Side-chain swaps in an antibody Fv modelled against a bacterial DUF433 domain-containing protein

Target sequence: MTAEQKARLSEVIWVDPERLSGTPCFKGTRVPVQHLLDYIEGSSTIDEFFQDYPSVTREQVIQFLELGKDQLVECVSS

Starting Fv: VH: EVQLQQPGPVLVKPGASVRMSCKASGYTFTDHSLNWVKQSHGKSLEWIGIINPKDGRTKYNQKFKGKATLTVDTSSSTAYMELNSLTSEDSAVYYCTRFEDDDEDDPGKSYWGQGTSVTVSS VL: DVVLTQTPLSLPVNIGDQASISCKSTKSLLHSNGIYYLDWYLQKPGQSPQLLIYLSSNRASGVPDRFSGSGSGTDFTLKISRVEAEDLGVYYCFQGDPHYTFGSGTKLEIK

Co-folded model of the target and the binder:
Amino acid sequence: MTAEQKARLSEVIWVDPERLSGTPCFKGTRVPVQHLLDYIEGSSTIDEFFQDYPSVTREQVIQFLELGKDQLVECVSS
Amino acid sequence: EVQLQQPGPVLVKPGASVRMSCKASGYTFTDHSLNWVKQSHGKSLEWIGIINPKDGRTKYNQKFKGKATLTVDTSSSTAYMELNSLTSEDSAVYYCTRFEDDDEDDPGKSYWGQGTSVTVSS
Amino acid sequence: DVVLTQTPLSLPVNIGDQASISCKSTKSLLHSNGIYYLDWYLQKPGQSPQLLIYLSSNRASGVPDRFSGSGSGTDFTLKISRVEAEDLGVYYCFQGDPHYTFGSGTKLEIK
């Protein structure tokens, strides 16, 4: 991961090893990133996720997903 | 120091509307969601709703949909709640609060305004 | 919607006694990360609520170690090992994910 990618990631998620058993959360919230995946993997929609967790912005989720895609593409290409 | 400043008591007539403020200071206003809580005399606390100042998105307790409207003014770091069609059942203390939200700078902290007492009387 | 029921509603104690307050929810508060999203608040007479315990068992900033929280599933407990005069007030449990709910309240008072 580049330093720029790490800086972008730190703007969208946060991990505190002393709280929430080190669960990654969307920055500025105690909403686990896994909650987004639970909605999409279940019978719920991303719009239902945003309705239930208004403290998480669409921008944060988009940035999280784009960084994850970029990292995976980088791993396959090297 | 984080502070949430709310106005003092207000007296309003039935059928009117009231808009109360919550001025935030000591932190970046758009980084944290704000909540509103009702406490009627002799009763427990009730959550009214949440607003994210970053984009203005809200979620309401179903009981307060149509009764309460939450807004923000980011230029003044102020949140507002408007209550419409007031009845005596709306007489209560109303708090604005920043619930604990896993903030890296403020872990294990919650901040509450001092509350605005609303009295609906003829 | 989750309903939080506290017992007892009133808890008279002497200074120095241990106090124990129960909060029961209608649904499990366990999330996929293994964490229980339940907080405890104290509202002292004439004051706004203040956070005591967050995420079931973590003491909030500045809270003395005589306060402890525990629980699992639907059953949660707040304990005060030695009650002091400044502990008087109403204790509320609180659940905040994804819907926010306060418990019925427990008034701690000195005999």

The site spans target loops around W14 to T23, K27 to P32 and Y53 to T57, together with helical residues including H35, D38, Y39 and D52. At the start, CDR-H2 lies against P54, the acidic CDR-H3 faces R19 and R30, and the light chain reaches from L20 to Y53. Numbering is sequential along each chain; binder residues carry VH or VL, and all others belong to the target. Structures and binding effects are model predictions, and experiments might show otherwise.

In trial 1, VH K54->H + VL P98->K is predicted to benefit binding. In CDR-L3, the lysine keeps proline's packing on D52 and Y53, and adds a salt bridge to D52 and a hydrogen bond to Y39. The CDR-H2 histidine rests on T57 as its predecessor did. The new charge pair is the likelier cause, though neither swap is tested alone. Both enter the current lead.

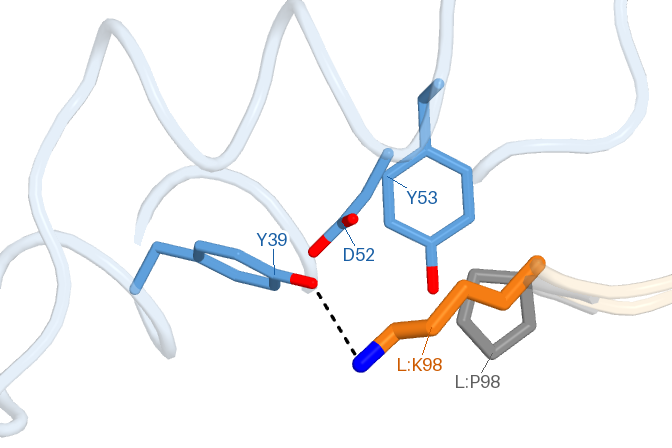
VL P98->K beside Y39, D52 and Y53, with the old side chain gray, the new one orange and target residues blue. Only one of the repeated predictions is pictured each time, with dashes for its possible hydrogen bonds; only those that persist from model to model count as bonds in the text.

Trial 2 changes the binder by VL N33->M, and the predicted result is enhanced binding. In the current lead, this CDR-L1 asparagine only grazes T23, P32 and H35. Methionine packs against T23, suggesting that a longer, flexible nonpolar chain better fills the space. The swap is kept.

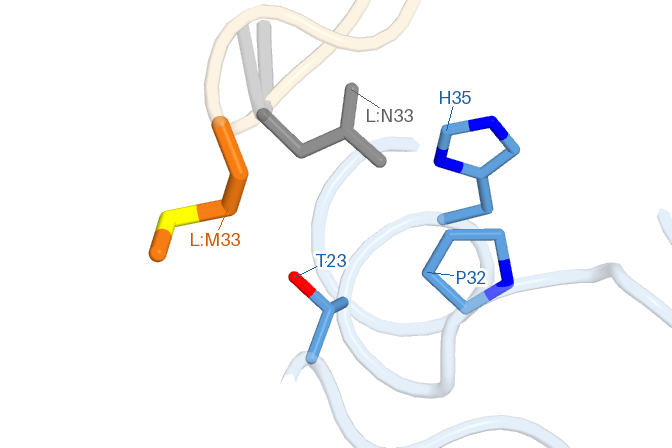
VL N33->M with target T23, P32 and H35.

In trial 3, VH P107->A + VL D39->Y makes predicted binding weaker. VH 107, in CDR-H3, has little target contact as either residue. VL D39 forms a salt bridge with R30, which tyrosine merely brushes. Losing that charge partner plausibly matters, even though VH D102 picks up a bridge to R30. The current lead stands.

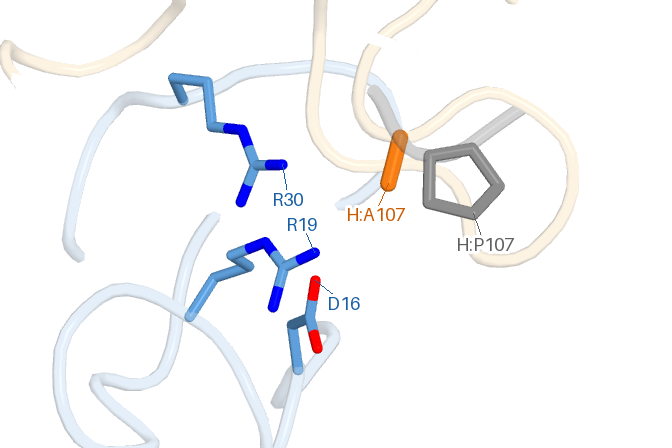
VH P107->A with target D16, R19 and R30.

Trial 4, VH K59->L + VH D103->T, produces essentially unaltered binding in the model. In CDR-H2, leucine packs on D52 and P54 but gives up lysine's hydrogen bond to the D52 backbone. In CDR-H3, threonine replaces a scarcely engaged aspartate, packing on R19 and R30 and hydrogen bonding to W14 and T29. Gains and losses may cancel, and neither swap is adopted.

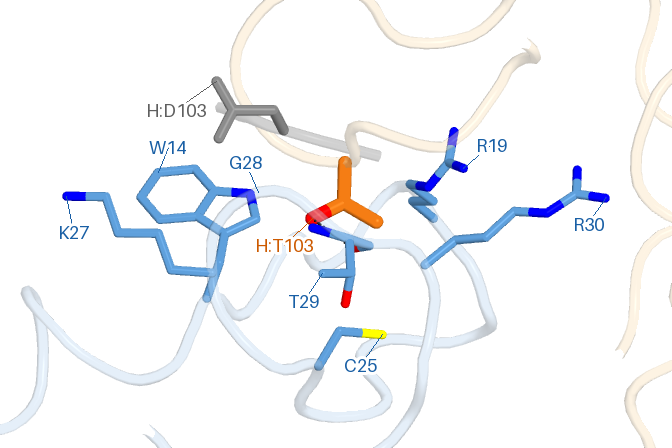
VH D103->T with target W14, R19, C25, K27, G28, T29 and R30.

Relative to the current lead, VL D97->W in trial 5 gives a poorer predicted binder and is dropped. The CDR-L3 aspartate hydrogen bonds to Y53. Tryptophan instead packs on P32, H35 and Y53, while VL H31 loses its packing on H35. Added bulk apparently does not repay the loss of a small polar partner for the tyrosine.

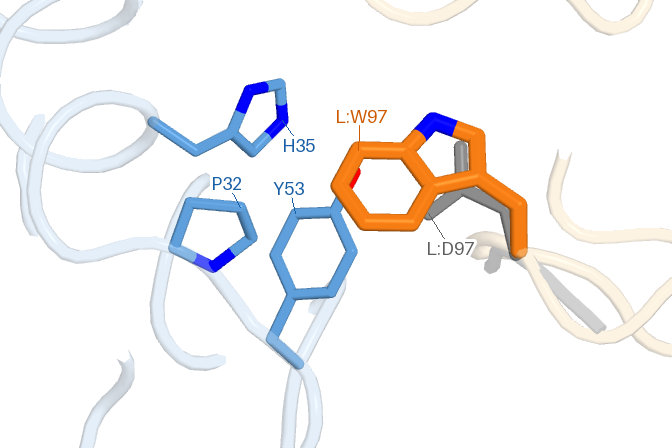
VL D97->W with target P32, H35 and Y53.

In trial 6, VH D101->S + VL Y37->S is predicted to be detrimental. VH D101 lies along G28 and T29, with backbone hydrogen bonds to T29 and R30, while VL Y37 in CDR-L1 packs on R30 and bonds to its backbone. The serines retain almost none of this, and the pose shifts. Loosening both chains' hold around R30 is a likely explanation. Neither swap is kept.

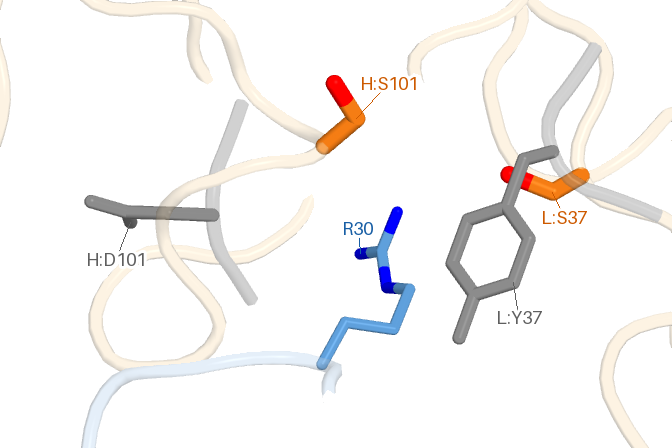
VH D101->S + VL Y37->S near target R30, with the old binder superposed on the new pose.

Trial 7 introduces VH S33->F, and a large predicted impairment follows. The CDR-H1 serine sits just within reach of S55. With phenylalanine the complex cannot be modelled confidently, so its contacts offer no explanation; there may simply be no room for a ring. Serine stays.

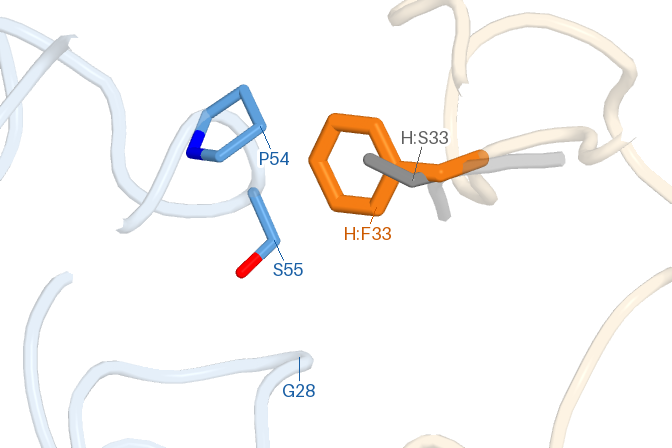
VH S33->F with target G28, P54 and S55.

In trial 8, VH N52->T + VL S32->W makes computed binding much weaker. The CDR-H2 threonine preserves asparagine's hydrogen bond to the P54 backbone. In CDR-L1, tryptophan trades serine's hydrogen bond to D38 for packing on T23 and Q34, and CDR-H3 loses contacts with R19. The lost D38 bond may contribute, but the two effects cannot be separated. The pair is discarded.

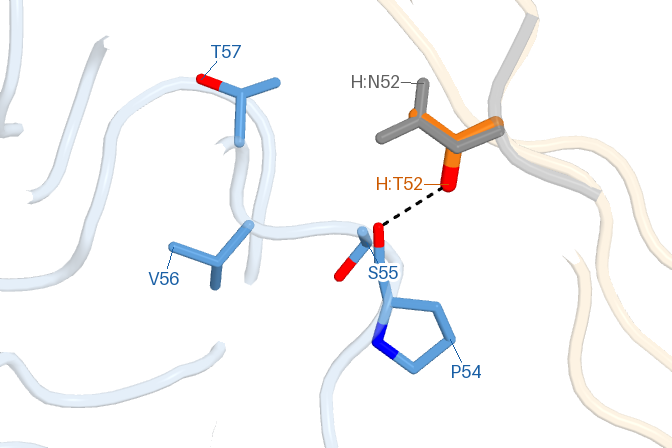
VH N52->T with target P54, S55, V56 and T57.

Trial 9, VH H54->G + VH D102->M, yields about the same predicted binding. Glycine gives up histidine's packing on T57 and hydrogen bond to E59. In CDR-H3, methionine loses aspartate's salt bridge to R19 but still packs on R19 and R30, adding L20 and a backbone hydrogen bond to W14. Either both positions are tolerant or the changes offset each other. The current lead is unchanged.

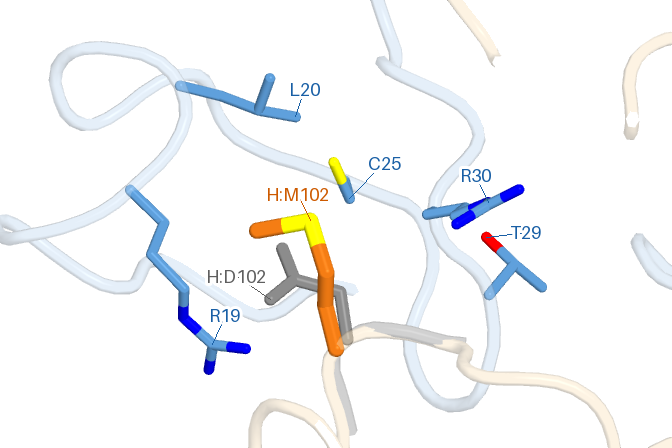
VH D102->M with target R19, L20, C25, T29 and R30.

Compared with the current lead, VH N52->V + VL L55->E in trial 10 gives a far poorer binder in the model. Valine touches P54, but its side chain cannot hydrogen bond to that backbone. In CDR-L2, leucine packs on L20 and R30, whereas glutamate lies on R19 and L20 and bonds to the L20 backbone, without pairing with R30. A lost hydrogen bond and a poorly compensated charge could both be costly. Neither swap is retained.

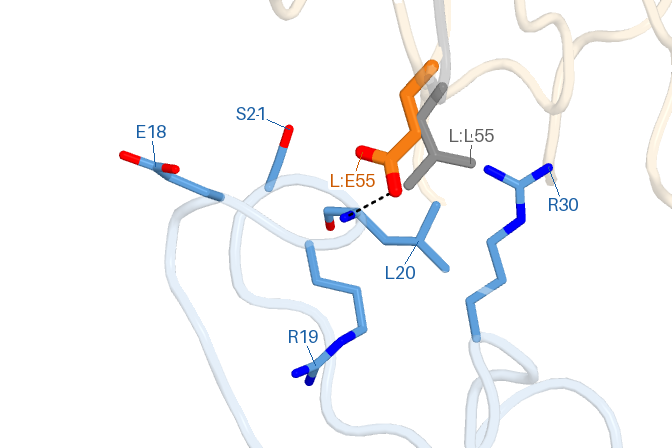
VL L55->E with target E18, R19, L20, S21 and R30.

In trial 11, VL S32->L is predicted to harm binding and is not kept. Leucine packs on T23 and P32 but, like tryptophan in trial 8, forfeits the hydrogen bond to D38. This lone swap supports the inference that a small hydroxyl facing the carboxylate is worth more than hydrophobic contact nearby.

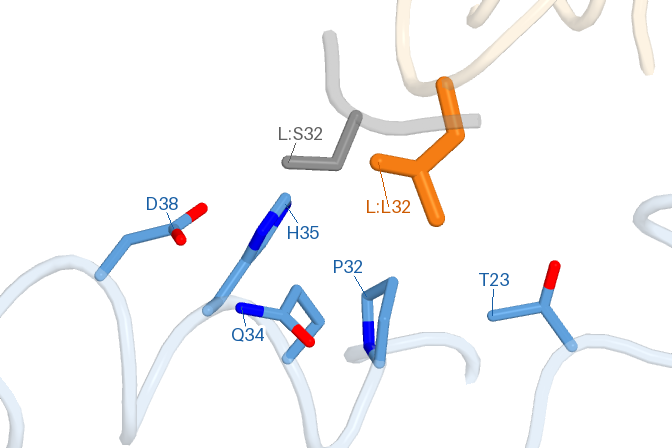
VL S32->L with target T23, P32, Q34, H35 and D38.

Trial 12 alters CDR-L3 by VL G96->Q + VL D97->A, and predicted binding is severely impaired. Beforehand, glycine barely reaches R30 and aspartate bonds to Y53. No reliable pose emerges afterwards, so the cause is uncertain. Alanine cannot make that bond, and glutamine might crowd or reshape the loop. The current lead is retained.

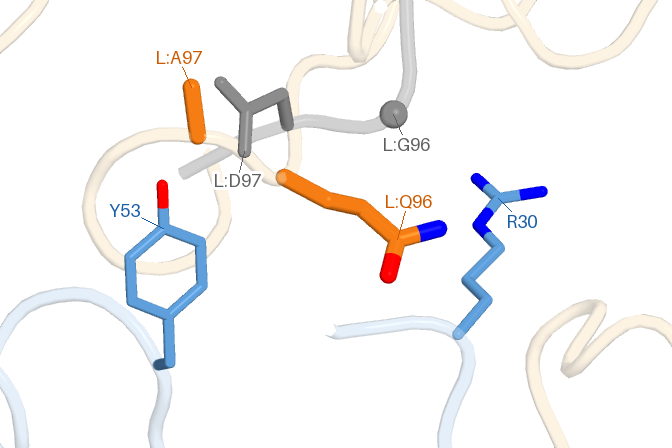
VL G96->Q + VL D97->A with target R30 and Y53.

In trial 13, VH D101->Q + VL H31->Q makes modelled binding weaker. The VH glutamine loses aspartate's contacts along G28 to R30 and only skims W14, while the CDR-L1 glutamine loses histidine's packing on H35. As in trial 6, replacing VH D101 accompanies disengagement from this loop, but again a second swap could share the blame. Both are dropped.

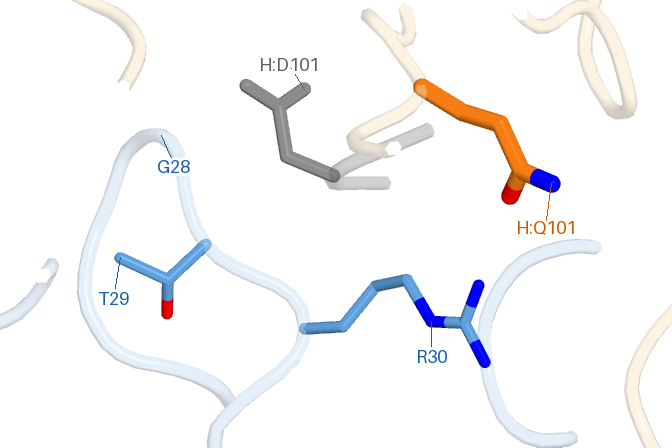
VH D101->Q with target G28, T29 and R30.

Trial 14, VH I50->A + VH E104->L, produces much weaker predicted binding. In CDR-H2, alanine no longer reaches P54, on which isoleucine packs. In CDR-H3, leucine keeps glutamate's contact with W14 and adds D16. A gap beside the proline is a plausible cause, although a nonpolar group next to D16 may also be unfavorable. The current lead stands.

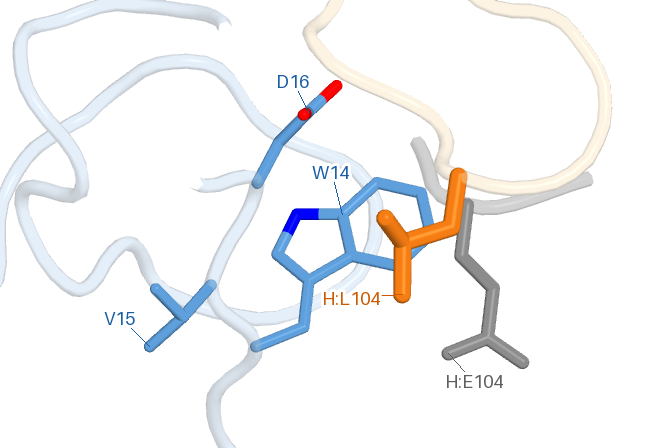
VH E104->L with target W14, V15 and D16.

Against the current lead, VH R57->Y + VH D103->Y in trial 15 gives a much poorer predicted binder. The CDR-H2 arginine packs on P54 and hydrogen bonds to the backbones of F50, P54 and V56; tyrosine only rests on T57. VH N52 and VH K59 also lose their bonds to the target backbone. Disruption of this network probably outweighs the new packing of VH Y103 on W14 and R19. Neither swap goes forward.

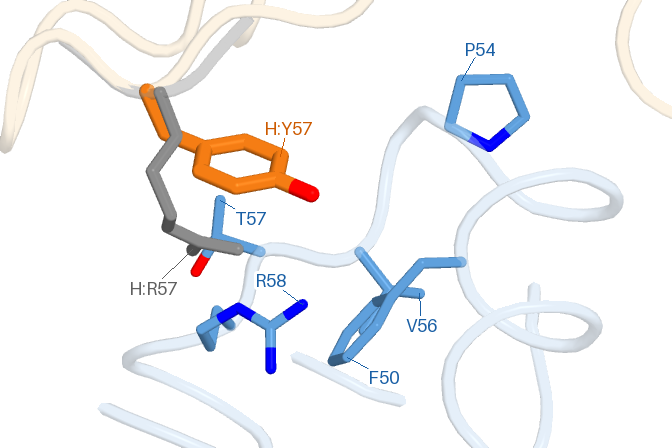
VH R57->Y with target F50, P54, V56, T57 and R58, the old binder superposed on the new pose.

In trial 16, VL Y54->D + VL L55->S is predicted to benefit binding. At framework position VL 54, tyrosine's packing on R19 gives way to a salt bridge with R30 and a hydrogen bond to the L20 backbone. Serine keeps leucine's contact with L20 but leaves R30, perhaps making room for the aspartate. CDR-H3 rearranges, and VH E100 loses its bridges to R19 and R30. Both swaps enter the current lead, with the credit undivided.

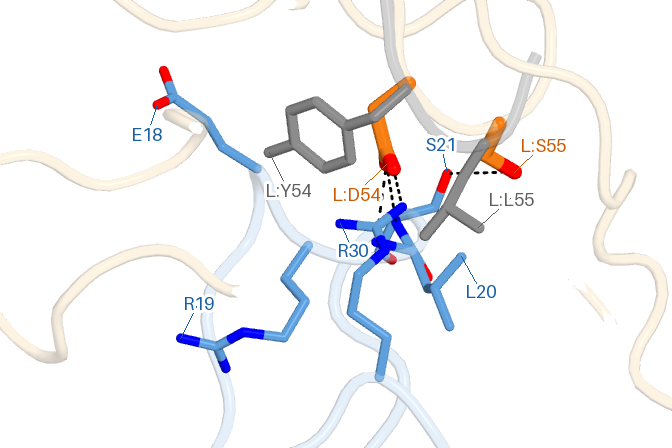
VL Y54->D + VL L55->S with target E18, R19, L20, S21 and R30, the old binder superposed on the new pose.

This design is the best overall, combining VH K54->H + VL N33->M + VL Y54->D + VL L55->S + VL P98->K. Its interface is modelled with confidence, and it is predicted to bind far better than the starting Fv.

Final Fv: VH: EVQLQQPGPVLVKPGASVRMSCKASGYTFTDHSLNWVKQSHGKSLEWIGIINPHDGRTKYNQKFKGKATLTVDTSSSTAYMELNSLTSEDSAVYYCTRFEDDDEDDPGKSYWGQGTSVTVSS VL: DVVLTQTPLSLPVNIGDQASISCKSTKSLLHSMGIYYLDWYLQKPGQSPQLLIDSSSNRASGVPDRFSGSGSGTDFTLKISRVEAEDLGVYYCFQGDKHYTFGSGTKLEIK

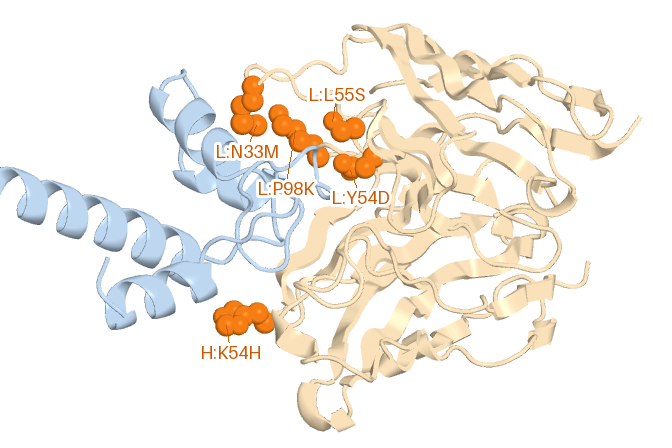
The final complex, with the target pale blue, the binder pale orange and side chains that differ from the start as orange spheres.

For this target, the predictions favor complementary charges: aspartates at VL 39 and VL 54 for R30, lysine at VL 98 for D52, and an acidic CDR-H3, where VH D101 now pairs with R19 and VH D103 with K27. Around P54, they favor VH I50 for nonpolar packing and VH N52 and VH R57 as hydrogen-bond donors to the backbone. VL H31 and VL Y37 cover H35, and serine suits VL 55 when beside the aspartate. Much of this rests on paired swaps.

Single swaps give the clearest guidance, favoring methionine at VL 33 against T23, serine at VL 32 for D38, aspartate at VL 97 for Y53, and a small residue at VH 33. The predictions argue against bulky hydrophobic residues at those last three positions, and more broadly against trading a well-placed hydrogen bond for extra packing.